# Designing a helical minibinder against an acyl carrier protein: what each mutation does

The target is the acyl carrier protein of *Mycolicibacterium fluoranthenivorans*.

Target sequence: MSDTVKGMTATREEVLLAVRELIAERLEIPLAEVPPEAPLFELSGMDSLKLMHGMLLVEQRFGVTVDTNKAITVQTVQDLADLLLSSMEDN

Starting binder, the first template: MSLEEFAREARRLLGESFDDAADFILKNVDEVMKIEDDHEFKVRMYLLMREIFLALDEAVEKDPELEKKVDKLYEKLGKRIMKRWRALQ

The two are predicted to dock like this:
């Protein structure tokens, strides 16, 4: 089935899962340790530089450019996914 | 210095001397650290760090032996930025 269509018609749940997977891979932690409500700065192994660098990696992965003023306000895993989803819809 | 000029010069120096590139990068970060307005600081530092990551990732891709030097530069960057950046989140 073609339910894995990437970047064209991604649902909120699909974007959230992709973001969680990317974070877990980057920090080398289990996916279960990256729940949607988690504050990004409290994730195991996360620091300010990894977060800022991660924002760039996310943009590259999803082929988007997020608004800087919104990017600096992101606090949770869900916030990041929602920002990405909105940036994809604006394209 | 504009972000475009910074990015061009950083890449030029990375192709010639990592130590010179690192000094140039740290100097520019230190200038942004002087910005007193917290919102302006967050915006300017986010944009500058984005360009730094792009340039360093490109350099390591071309020369993987730079990875250890890049890691040490990230440690210096973190020590300069992390306390203030984290406090503003």

Every structure and binding outcome below comes from computational prediction; none of it has been measured.

## Helix 3, facing the target's hydrophobic groove

The first candidate carries two mutations on binder helix 3, histidine 39 to tyrosine and arginine 50 to leucine. In the template, His39 hydrogen-bonds to target Asn69, while Arg50 packs against target Leu56 and forms a salt bridge with target Glu59. Binding call, as predicted: strongly weakened relative to the template, which stays as it is. Tyr39 keeps the hydrogen bond to Asn69 and adds packing on Ile72. Leu50 still covers Leu56 but, being uncharged, cannot pair with Glu59. That is the one visible loss, and with two mutations made together it can't be said to account for so large a drop.

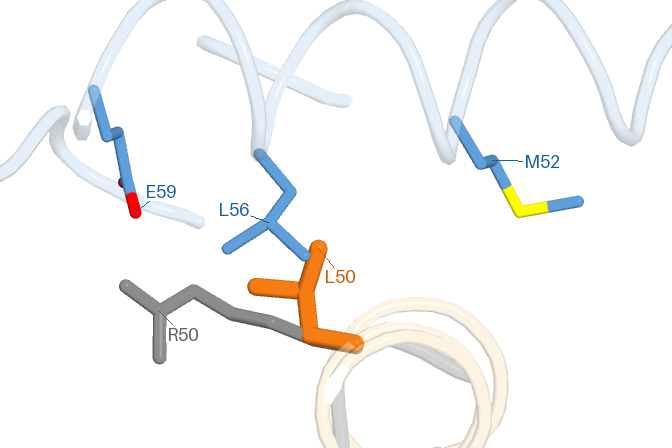
Arginine 50 to leucine, with target residues Met52, Leu56 and Glu59; the old side chain is gray, the new one orange and the target's residues blue. Here and below, any dashes link polar atoms that lie close in one sampled model; some don't hold up in repeat predictions, and the text doesn't count them.

The next candidate combines leucine 47 to glutamate with phenylalanine 53 to leucine, both on helix 3. Leu47 packs on target Thr68, and Phe53 sits against target Leu49, Met52 and His53. The double variant is predicted to lose a great deal of affinity, so the template is kept. Glu47 still packs on Thr68. Leu53 holds Met52 and His53 but lets go of Leu49, and nearby Met49 of the binder loses Leu49 too, while Arg50 loses Leu56. A likely factor is that leucine is smaller than phenylalanine and has no aromatic ring, so it fills this greasy patch less well, though the pair doesn't separate the two effects.

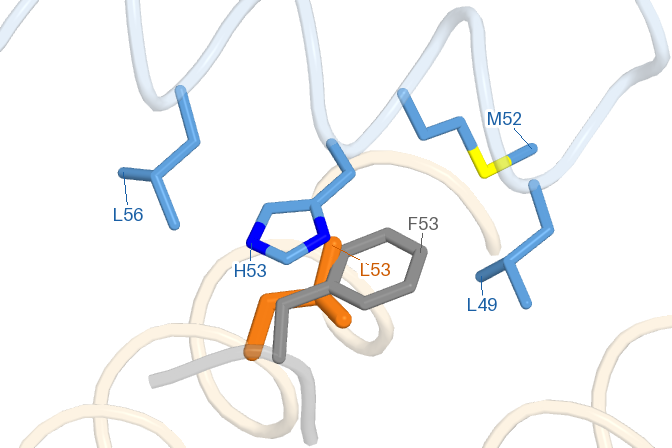
Phenylalanine 53 to leucine, with target residues Leu49, Met52, His53 and Leu56.

## Across helices 3 and 4, toward Asp47

Leucine 47 to glutamate appears again, this time with glycine 78 to lysine on helix 4. Leu47 packs on target Thr68; Gly78, with no side chain, only grazes target Leu49. If both mutations are made, the binder is predicted to bind the target better, and this candidate becomes the new template. Glu47 now has little more than a glancing contact with Thr68, while Lys78 packs on target Asp47 and forms a salt bridge with it. Binder Tyr46 also picks up Met52. The new pairing of opposite charges is a plausible source of the gain, but the two mutations are not tested apart here.

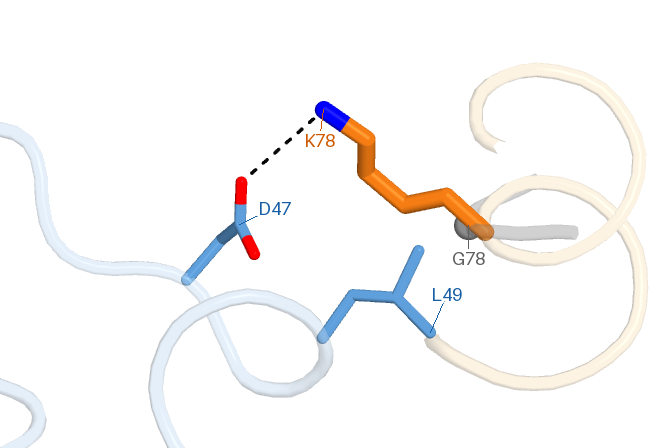
Glycine 78 to lysine, with target residues Asp47 and Leu49.

On that template, the next candidate pairs phenylalanine 53 to leucine with lysine 83 to proline on helix 4. Phe53 has the same three partners as before (Leu49, Met52, His53), and Lys83 has no lasting contact with the target. Binding call, as predicted: strongly weakened relative to the template, which is retained. Leu53 again loses Leu49, and Tyr46 loses Met55, although Glu47 now packs on Thr68 and Asp57 on His53. Pro83 touches nothing on the target, but proline tends to disrupt a helix, so it may do harm through the binder's own fold. The shares of the two mutations remain unknown.

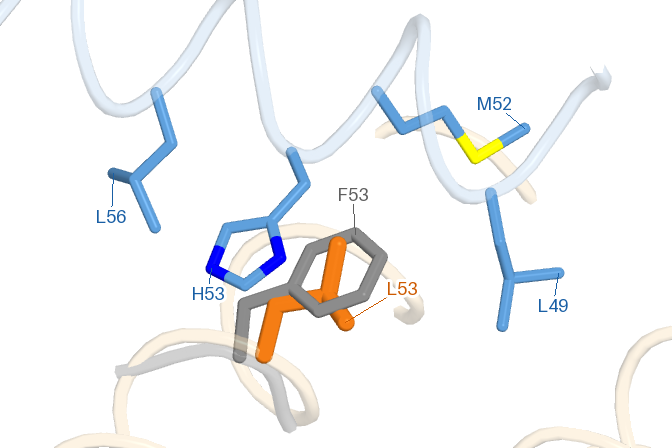
Phenylalanine 53 to leucine, with target residues Leu49, Met52, His53 and Leu56.

## Helix 4, around Asp47 and Ser48

Here a single mutation is made, methionine 82 to aspartate. In the current template Met82 packs on target Ser48 and Leu49. The aspartate variant is predicted to gain affinity, and it becomes the new template. Asp82 packs on Ser48 and hydrogen-bonds to both its side chain and its backbone. Binder Ile81 now packs on Leu49, and Trp85 gains Phe41 and Ile72. Asp82 does sit near target Asp47, which has the same charge, but the hydrogen bonds to Ser48 probably more than make up for that.

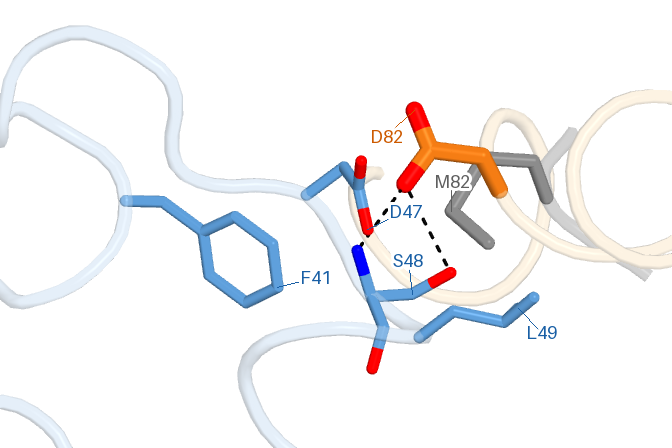
Methionine 82 to aspartate, with target residues Phe41, Asp47, Ser48 and Leu49.

Next comes leucine 77 to alanine, also on helix 4. In this template Leu77 has only a marginal contact with target Leu49. If the mutation is made, the binder is expected to bind about equally well, and the template does not change. Ala77 is just as marginal against Leu49, and binder Tyr74 picks up His53. Trimming a side chain that was doing little at the interface plausibly costs little.

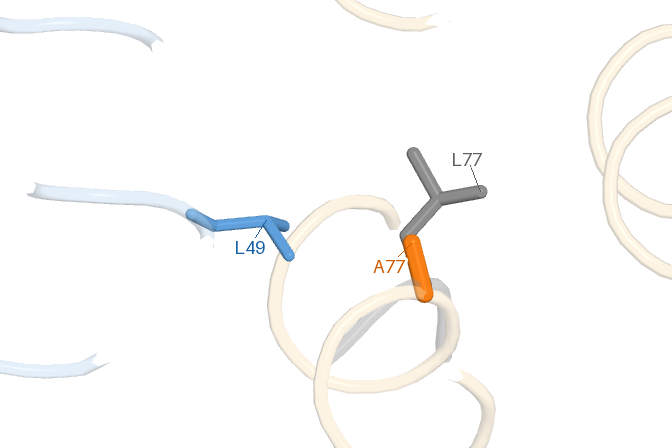
Leucine 77 to alanine, with target residue Leu49.

Lysine 78 to threonine then revisits the position that was once glycine. Lys78 packs on target Asp47 and Leu49 and holds the salt bridge to Asp47. Binding call, as predicted: essentially unchanged relative to the template, which is kept. Thr78 still packs on Asp47 but carries no charge, so the salt bridge is gone. Tyr74 gains His53 and Leu77 gains Leu49, while Val43 loses Thr68. Those new contacts may offset the lost charge pairing; either way, the salt bridge does not look indispensable.

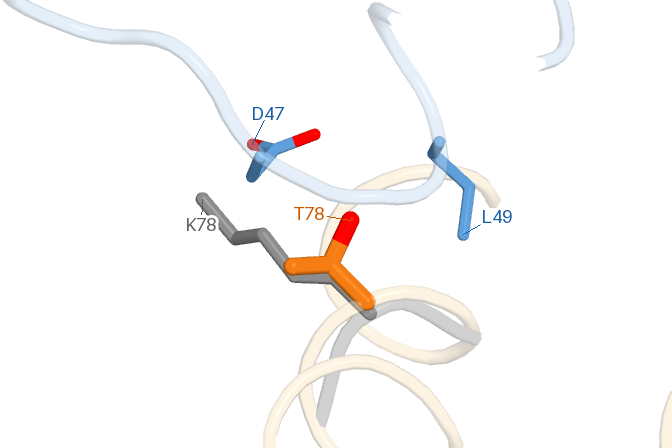
Lysine 78 to threonine, with target residues Asp47 and Leu49.

The following candidate makes phenylalanine 53 to tyrosine and aspartate 82 to glutamate together. Phe53 packs on Leu49, Met52 and His53; Asp82 has its hydrogen bonds to Ser48. The double variant is predicted to lose affinity, and the template stands. On paper the swaps look conservative: Tyr53 keeps all three partners and adds a hydrogen bond to the backbone of Leu49, and Glu82 keeps both hydrogen bonds to Ser48 while packing on Asp47 as well. Arg86 also gains a hydrogen bond to the backbone of Phe41. However, Ile81 loses Leu49 and Trp85 loses Ile72. Glutamate's longer side chain may shift helix 4 slightly, but the contacts don't settle the cause.

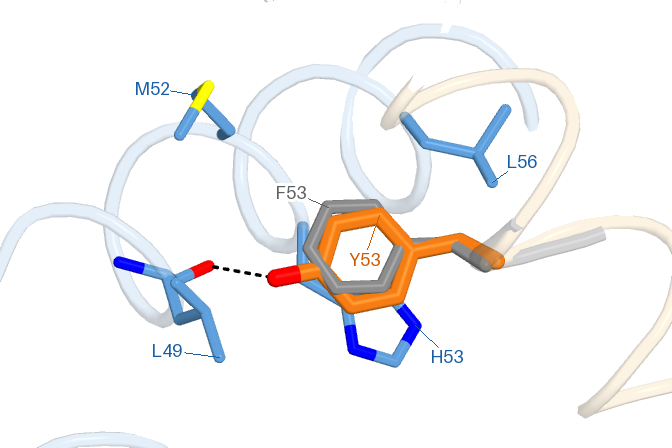
Phenylalanine 53 to tyrosine, with target residues Leu49, Met52, His53 and Leu56.

Aspartate 82 to tryptophan tests a large aromatic at the same spot, in place of the side chain that hydrogen-bonds to Ser48. If this mutation is made, the binder is predicted to bind the target worse, so the template stays. Trp82 packs on Phe41, Asp47 and Ser48, yet the hydrogen bonds to Ser48 disappear. Around it, Ile81 loses Leu49, Trp85 loses Ile72 and Arg86 loses Phe41. Bulk seems a poor substitute for a small polar group here, probably because it crowds neighbors that were already well placed.

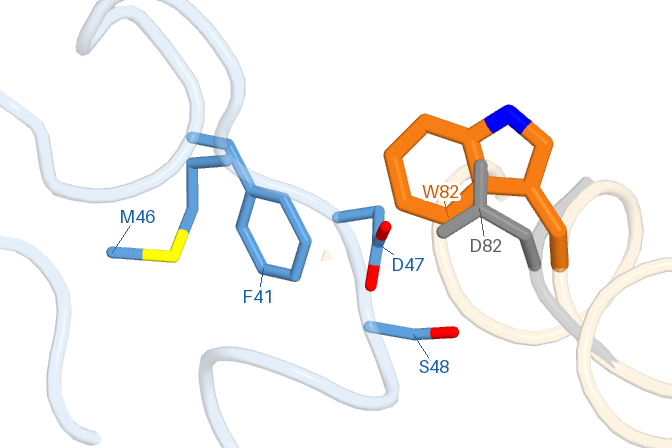
Aspartate 82 to tryptophan, with target residues Phe41, Met46, Asp47 and Ser48.

## The binder's C-terminus and the Ile72 edge

This candidate joins arginine 50 to methionine on helix 3 with glutamine 89 to histidine at the C-terminal end. Arg50 packs on Leu56 and pairs with Glu59; Gln89 packs on Phe41. Binding call, as predicted: about level with the template, which is kept. Met50 packs on Leu56 and Met52 without the salt bridge. His89 stays on Phe41 and adds a hydrogen bond to the backbone of Ile72, while Lys42 loses its own hydrogen bond there. Arg86 gains one to the backbone of Phe41. New contacts plausibly balance lost ones, so the Glu59 salt bridge alone need not decide binding.

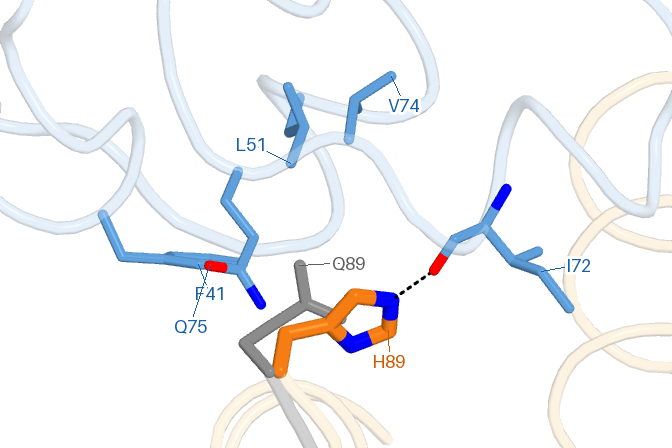
Glutamine 89 to histidine, with target residues Phe41, Leu51, Ile72, Val74 and Gln75.

Lysine 42 to tyrosine is a single mutation on helix 3. Lys42 packs on target Ile72 and hydrogen-bonds to its backbone. The tyrosine variant is predicted to lose affinity, and the template is unchanged. Tyr42 still packs on Ile72 but makes no hydrogen bond to it, and neighboring Tyr46 loses its own contact with Ile72. The lost polar contact is a reasonable suspect, with crowding by the larger ring a possible addition.

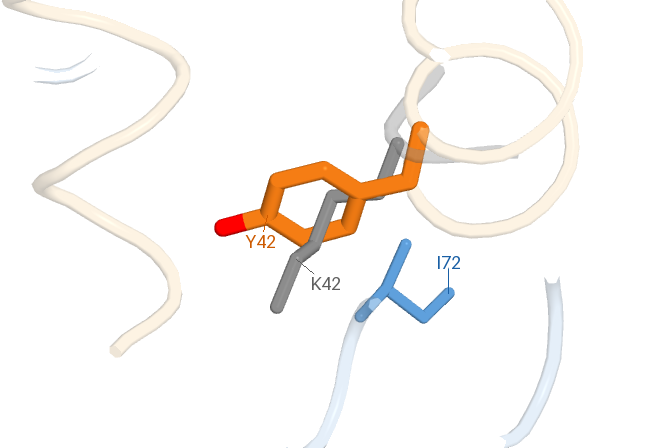
Lysine 42 to tyrosine, with target residue Ile72.

Two helix 4 mutations follow together: aspartate 82 to serine and tryptophan 85 to isoleucine. Asp82 hydrogen-bonds to Ser48, and Trp85 spans Phe41, Ser48, Met52 and Ile72. If both are made, the binder is predicted to bind worse, and the template remains. Ser82 keeps only the hydrogen bond to the Ser48 side chain, and Ile85 touches Ser48 alone. Isoleucine is much smaller than tryptophan and cannot cover the same hydrophobic surface, which probably matters, though the serine may contribute too.

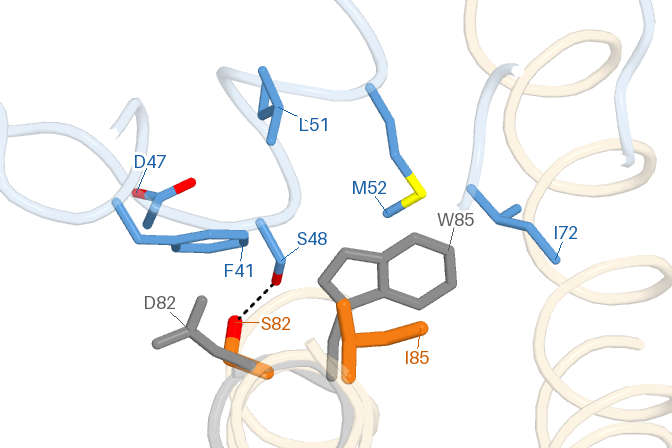
Tryptophan 85 to isoleucine and aspartate 82 to serine, with target residues Phe41, Asp47, Ser48, Leu51, Met52 and Ile72.

Lysine 78 to arginine swaps one positive charge for another at the residue that pairs with Asp47 and packs on Leu49. Binding call, as predicted: practically unchanged relative to the template, which is kept. Arg78 packs on both Asp47 and Leu49, but the salt bridge is no longer seen. Like the threonine result, this suggests a position that tolerates different side chains.

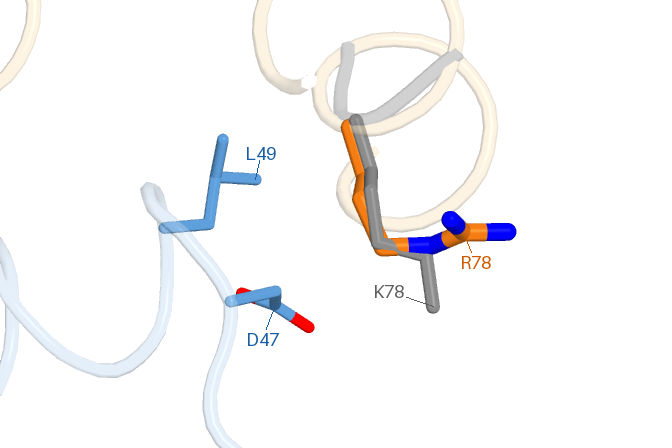
Lysine 78 to arginine, with target residues Asp47 and Leu49.

Lysine 42 to valine returns to the Ile72 edge, where the lysine packs and hydrogen-bonds to the backbone. The valine variant is predicted to lose affinity, leaving the template in place. Val42 packs on Ile72 but has no polar group to hydrogen-bond with, and Trp85 loses Ile72. Tyrosine and valine differ greatly in size, yet both lose this hydrogen bond and both fare worse, which makes it a likelier factor.

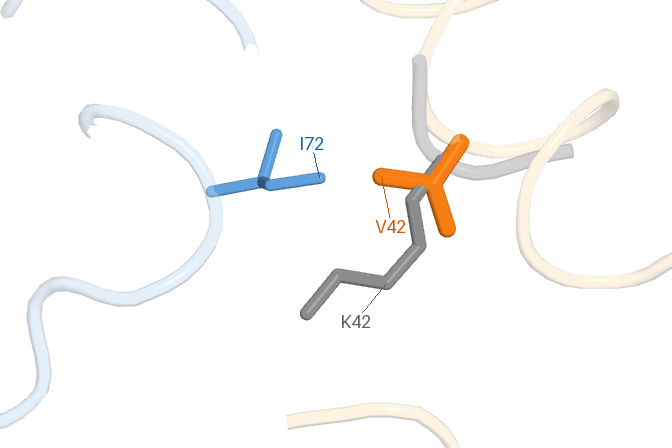
Lysine 42 to valine, with target residue Ile72.

## The hydrophobic core and its rim

This candidate changes isoleucine 81 to tyrosine and arginine 86 to tryptophan on helix 4. Ile81 packs on target Leu49; Arg86 packs on Phe41 and hydrogen-bonds to the backbone of Met46. If both are made, the binder is predicted to bind the target worse, and the template holds. Tyr81 moves to Met52 and gives up Leu49. Trp86 packs on Phe41 and Asp47 but loses the hydrogen bond to Met46. Glu47 gains Thr68 and Tyr74 gains His53, apparently without compensating. The lost hydrogen bond and the poorer cover of Leu49 are both candidates for the cause.

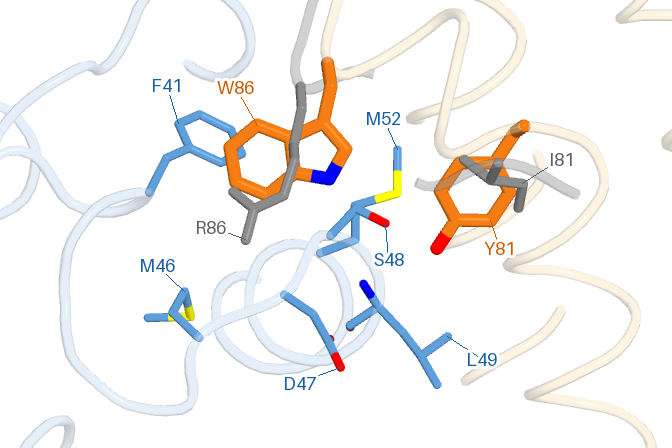
Arginine 86 to tryptophan and isoleucine 81 to tyrosine, with target residues Phe41, Met46, Asp47, Ser48, Leu49 and Met52.

Methionine 45 to glutamine and isoleucine 81 to phenylalanine come next. Met45, on helix 3, has no stable contact with the target, and Ile81 packs on Leu49. Binding call, as predicted: far weaker than the template, which is kept. Gln45 packs on Met52, while Phe81 merely skims Ser48 and Leu49. Lys42 loses its hydrogen bond to Ile72, Tyr46 loses Ile72, and Asp82 loses its hydrogen bond to the Ser48 backbone, though Trp85 gains Leu51. With losses this widespread, a bulky ring at 81 may be disturbing the helix packing, but the glutamine could share the blame.

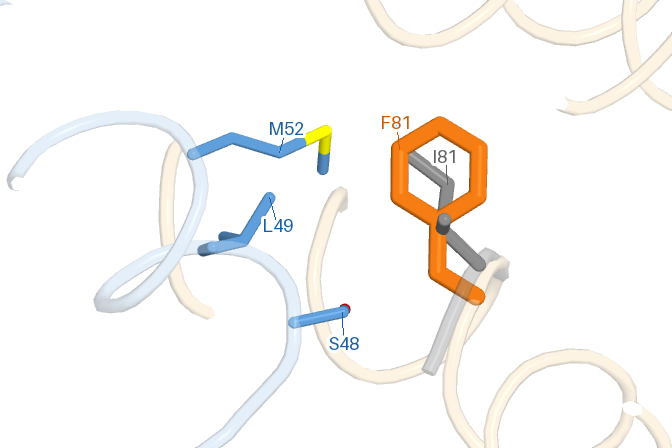
Isoleucine 81 to phenylalanine, with target residues Ser48, Leu49 and Met52.

Phenylalanine 53 to isoleucine is then paired with arginine 86 to asparagine. Phe53 covers Leu49, Met52 and His53, and Arg86 has Phe41 and the Met46 backbone. The double variant is predicted to lose affinity, so the template is retained. Ile53 packs on Met52, His53 and Leu56 but not Leu49, and Asn86, much shorter than arginine, no longer reaches the target. Ile81 loses Leu49 and Trp85 loses Ile72, while Glu47 gains Thr68. Either substitution could plausibly be responsible.

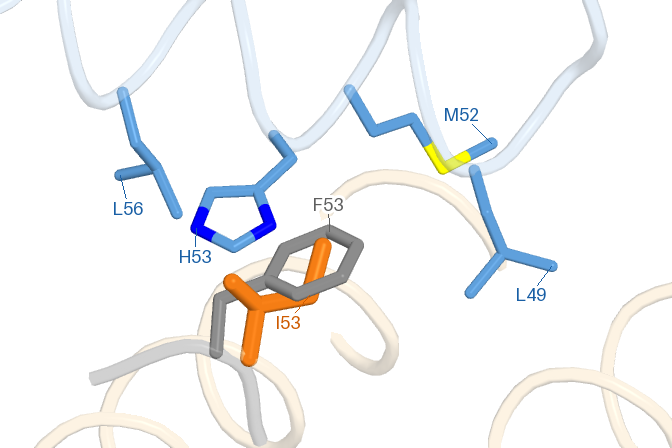
Phenylalanine 53 to isoleucine, with target residues Leu49, Met52, His53 and Leu56.

Leucine 54 to methionine is a lone mutation on helix 3, where Leu54 packs on target Leu56. If it is made, the binder is predicted to bind equally well, or nearly so, and the template stays. Met54 packs on Leu56 as well. Both side chains are hydrophobic and of similar size, which fits the flat result.

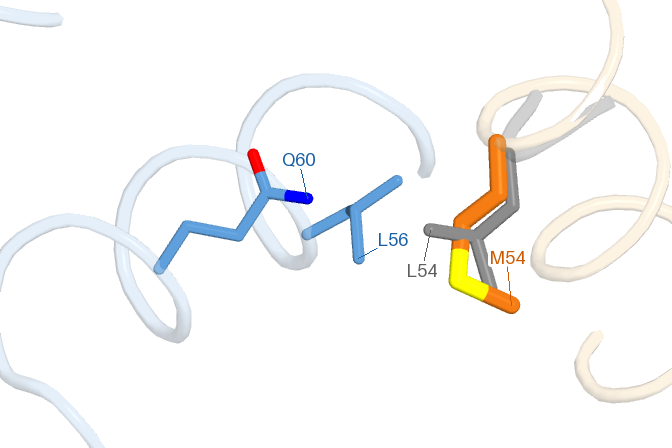
Leucine 54 to methionine, with target residues Leu56 and Gln60.

Glutamate 47 to lysine is combined with leucine 77 to phenylalanine. Glu47 only brushes target Thr68, and Leu77 is similarly marginal against Leu49. Binding call, as predicted: about the same as the template, which is kept. Lys47 packs on Thr68 and Phe77 on Leu49, but Tyr74 trades Leu49 for His53. The gain at Leu49 is probably offset by that trade.

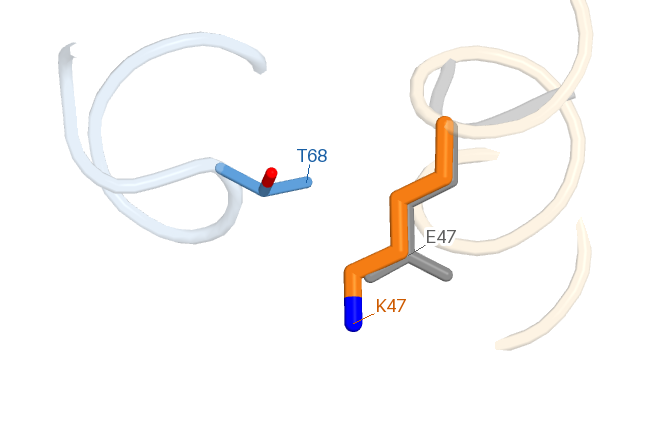
Glutamate 47 to lysine, with target residue Thr68.

## The best design and what this target wants

The best design is the template carrying leucine 47 to glutamate, glycine 78 to lysine and methionine 82 to aspartate, and it is predicted to bind far better than the starting binder.

Final binder: MSLEEFAREARRLLGESFDDAADFILKNVDEVMKIEDDHEFKVRMYELMREIFLALDEAVEKDPELEKKVDKLYEKLKKRIDKRWRALQ

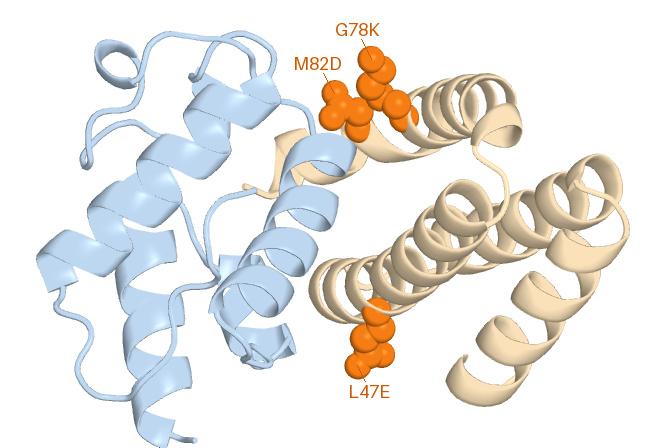
The whole final complex, with the target in pale blue, the binder in pale orange and the side chains that differ from the start as orange spheres.

The predictions favor a hydrophobic center with polar contacts around it. Phe53 and Trp85 cover much of the target's greasy surface, from Phe41 and Leu49 to Met52 and Ile72. Every replacement tried at either position came with a weaker prediction, but always alongside another mutation, so keeping large aromatics there is sensible rather than proven. Ile81 is a similar case: both aromatic replacements sat in weaker pairs, which favors a compact hydrophobic side chain against Leu49.

The clearest polar lesson is position 82, where a short acidic side chain that hydrogen-bonds to Ser48 is favored over methionine and over tryptophan, each in a single swap. Position 42 favors lysine, which packs on Ile72 and reaches its backbone; tyrosine and valine alone both weaken the prediction. Arg86 seems worth keeping for Phe41 and Met46, with the doubt that its replacements were never tested alone.

Other positions leave room. Lysine, arginine and threonine are predicted to be nearly equivalent at 78, as are leucine and alanine at 77, and leucine and methionine at 54. At position 50, losing the salt bridge to Glu59 went with a large drop in one pair and no real change in another, so its value is unsettled. What the predictions advise against is oversized rings beside Ser48, loss of the polar contact at Ile72 without something to replace it, and, more tentatively, proline within helix 4.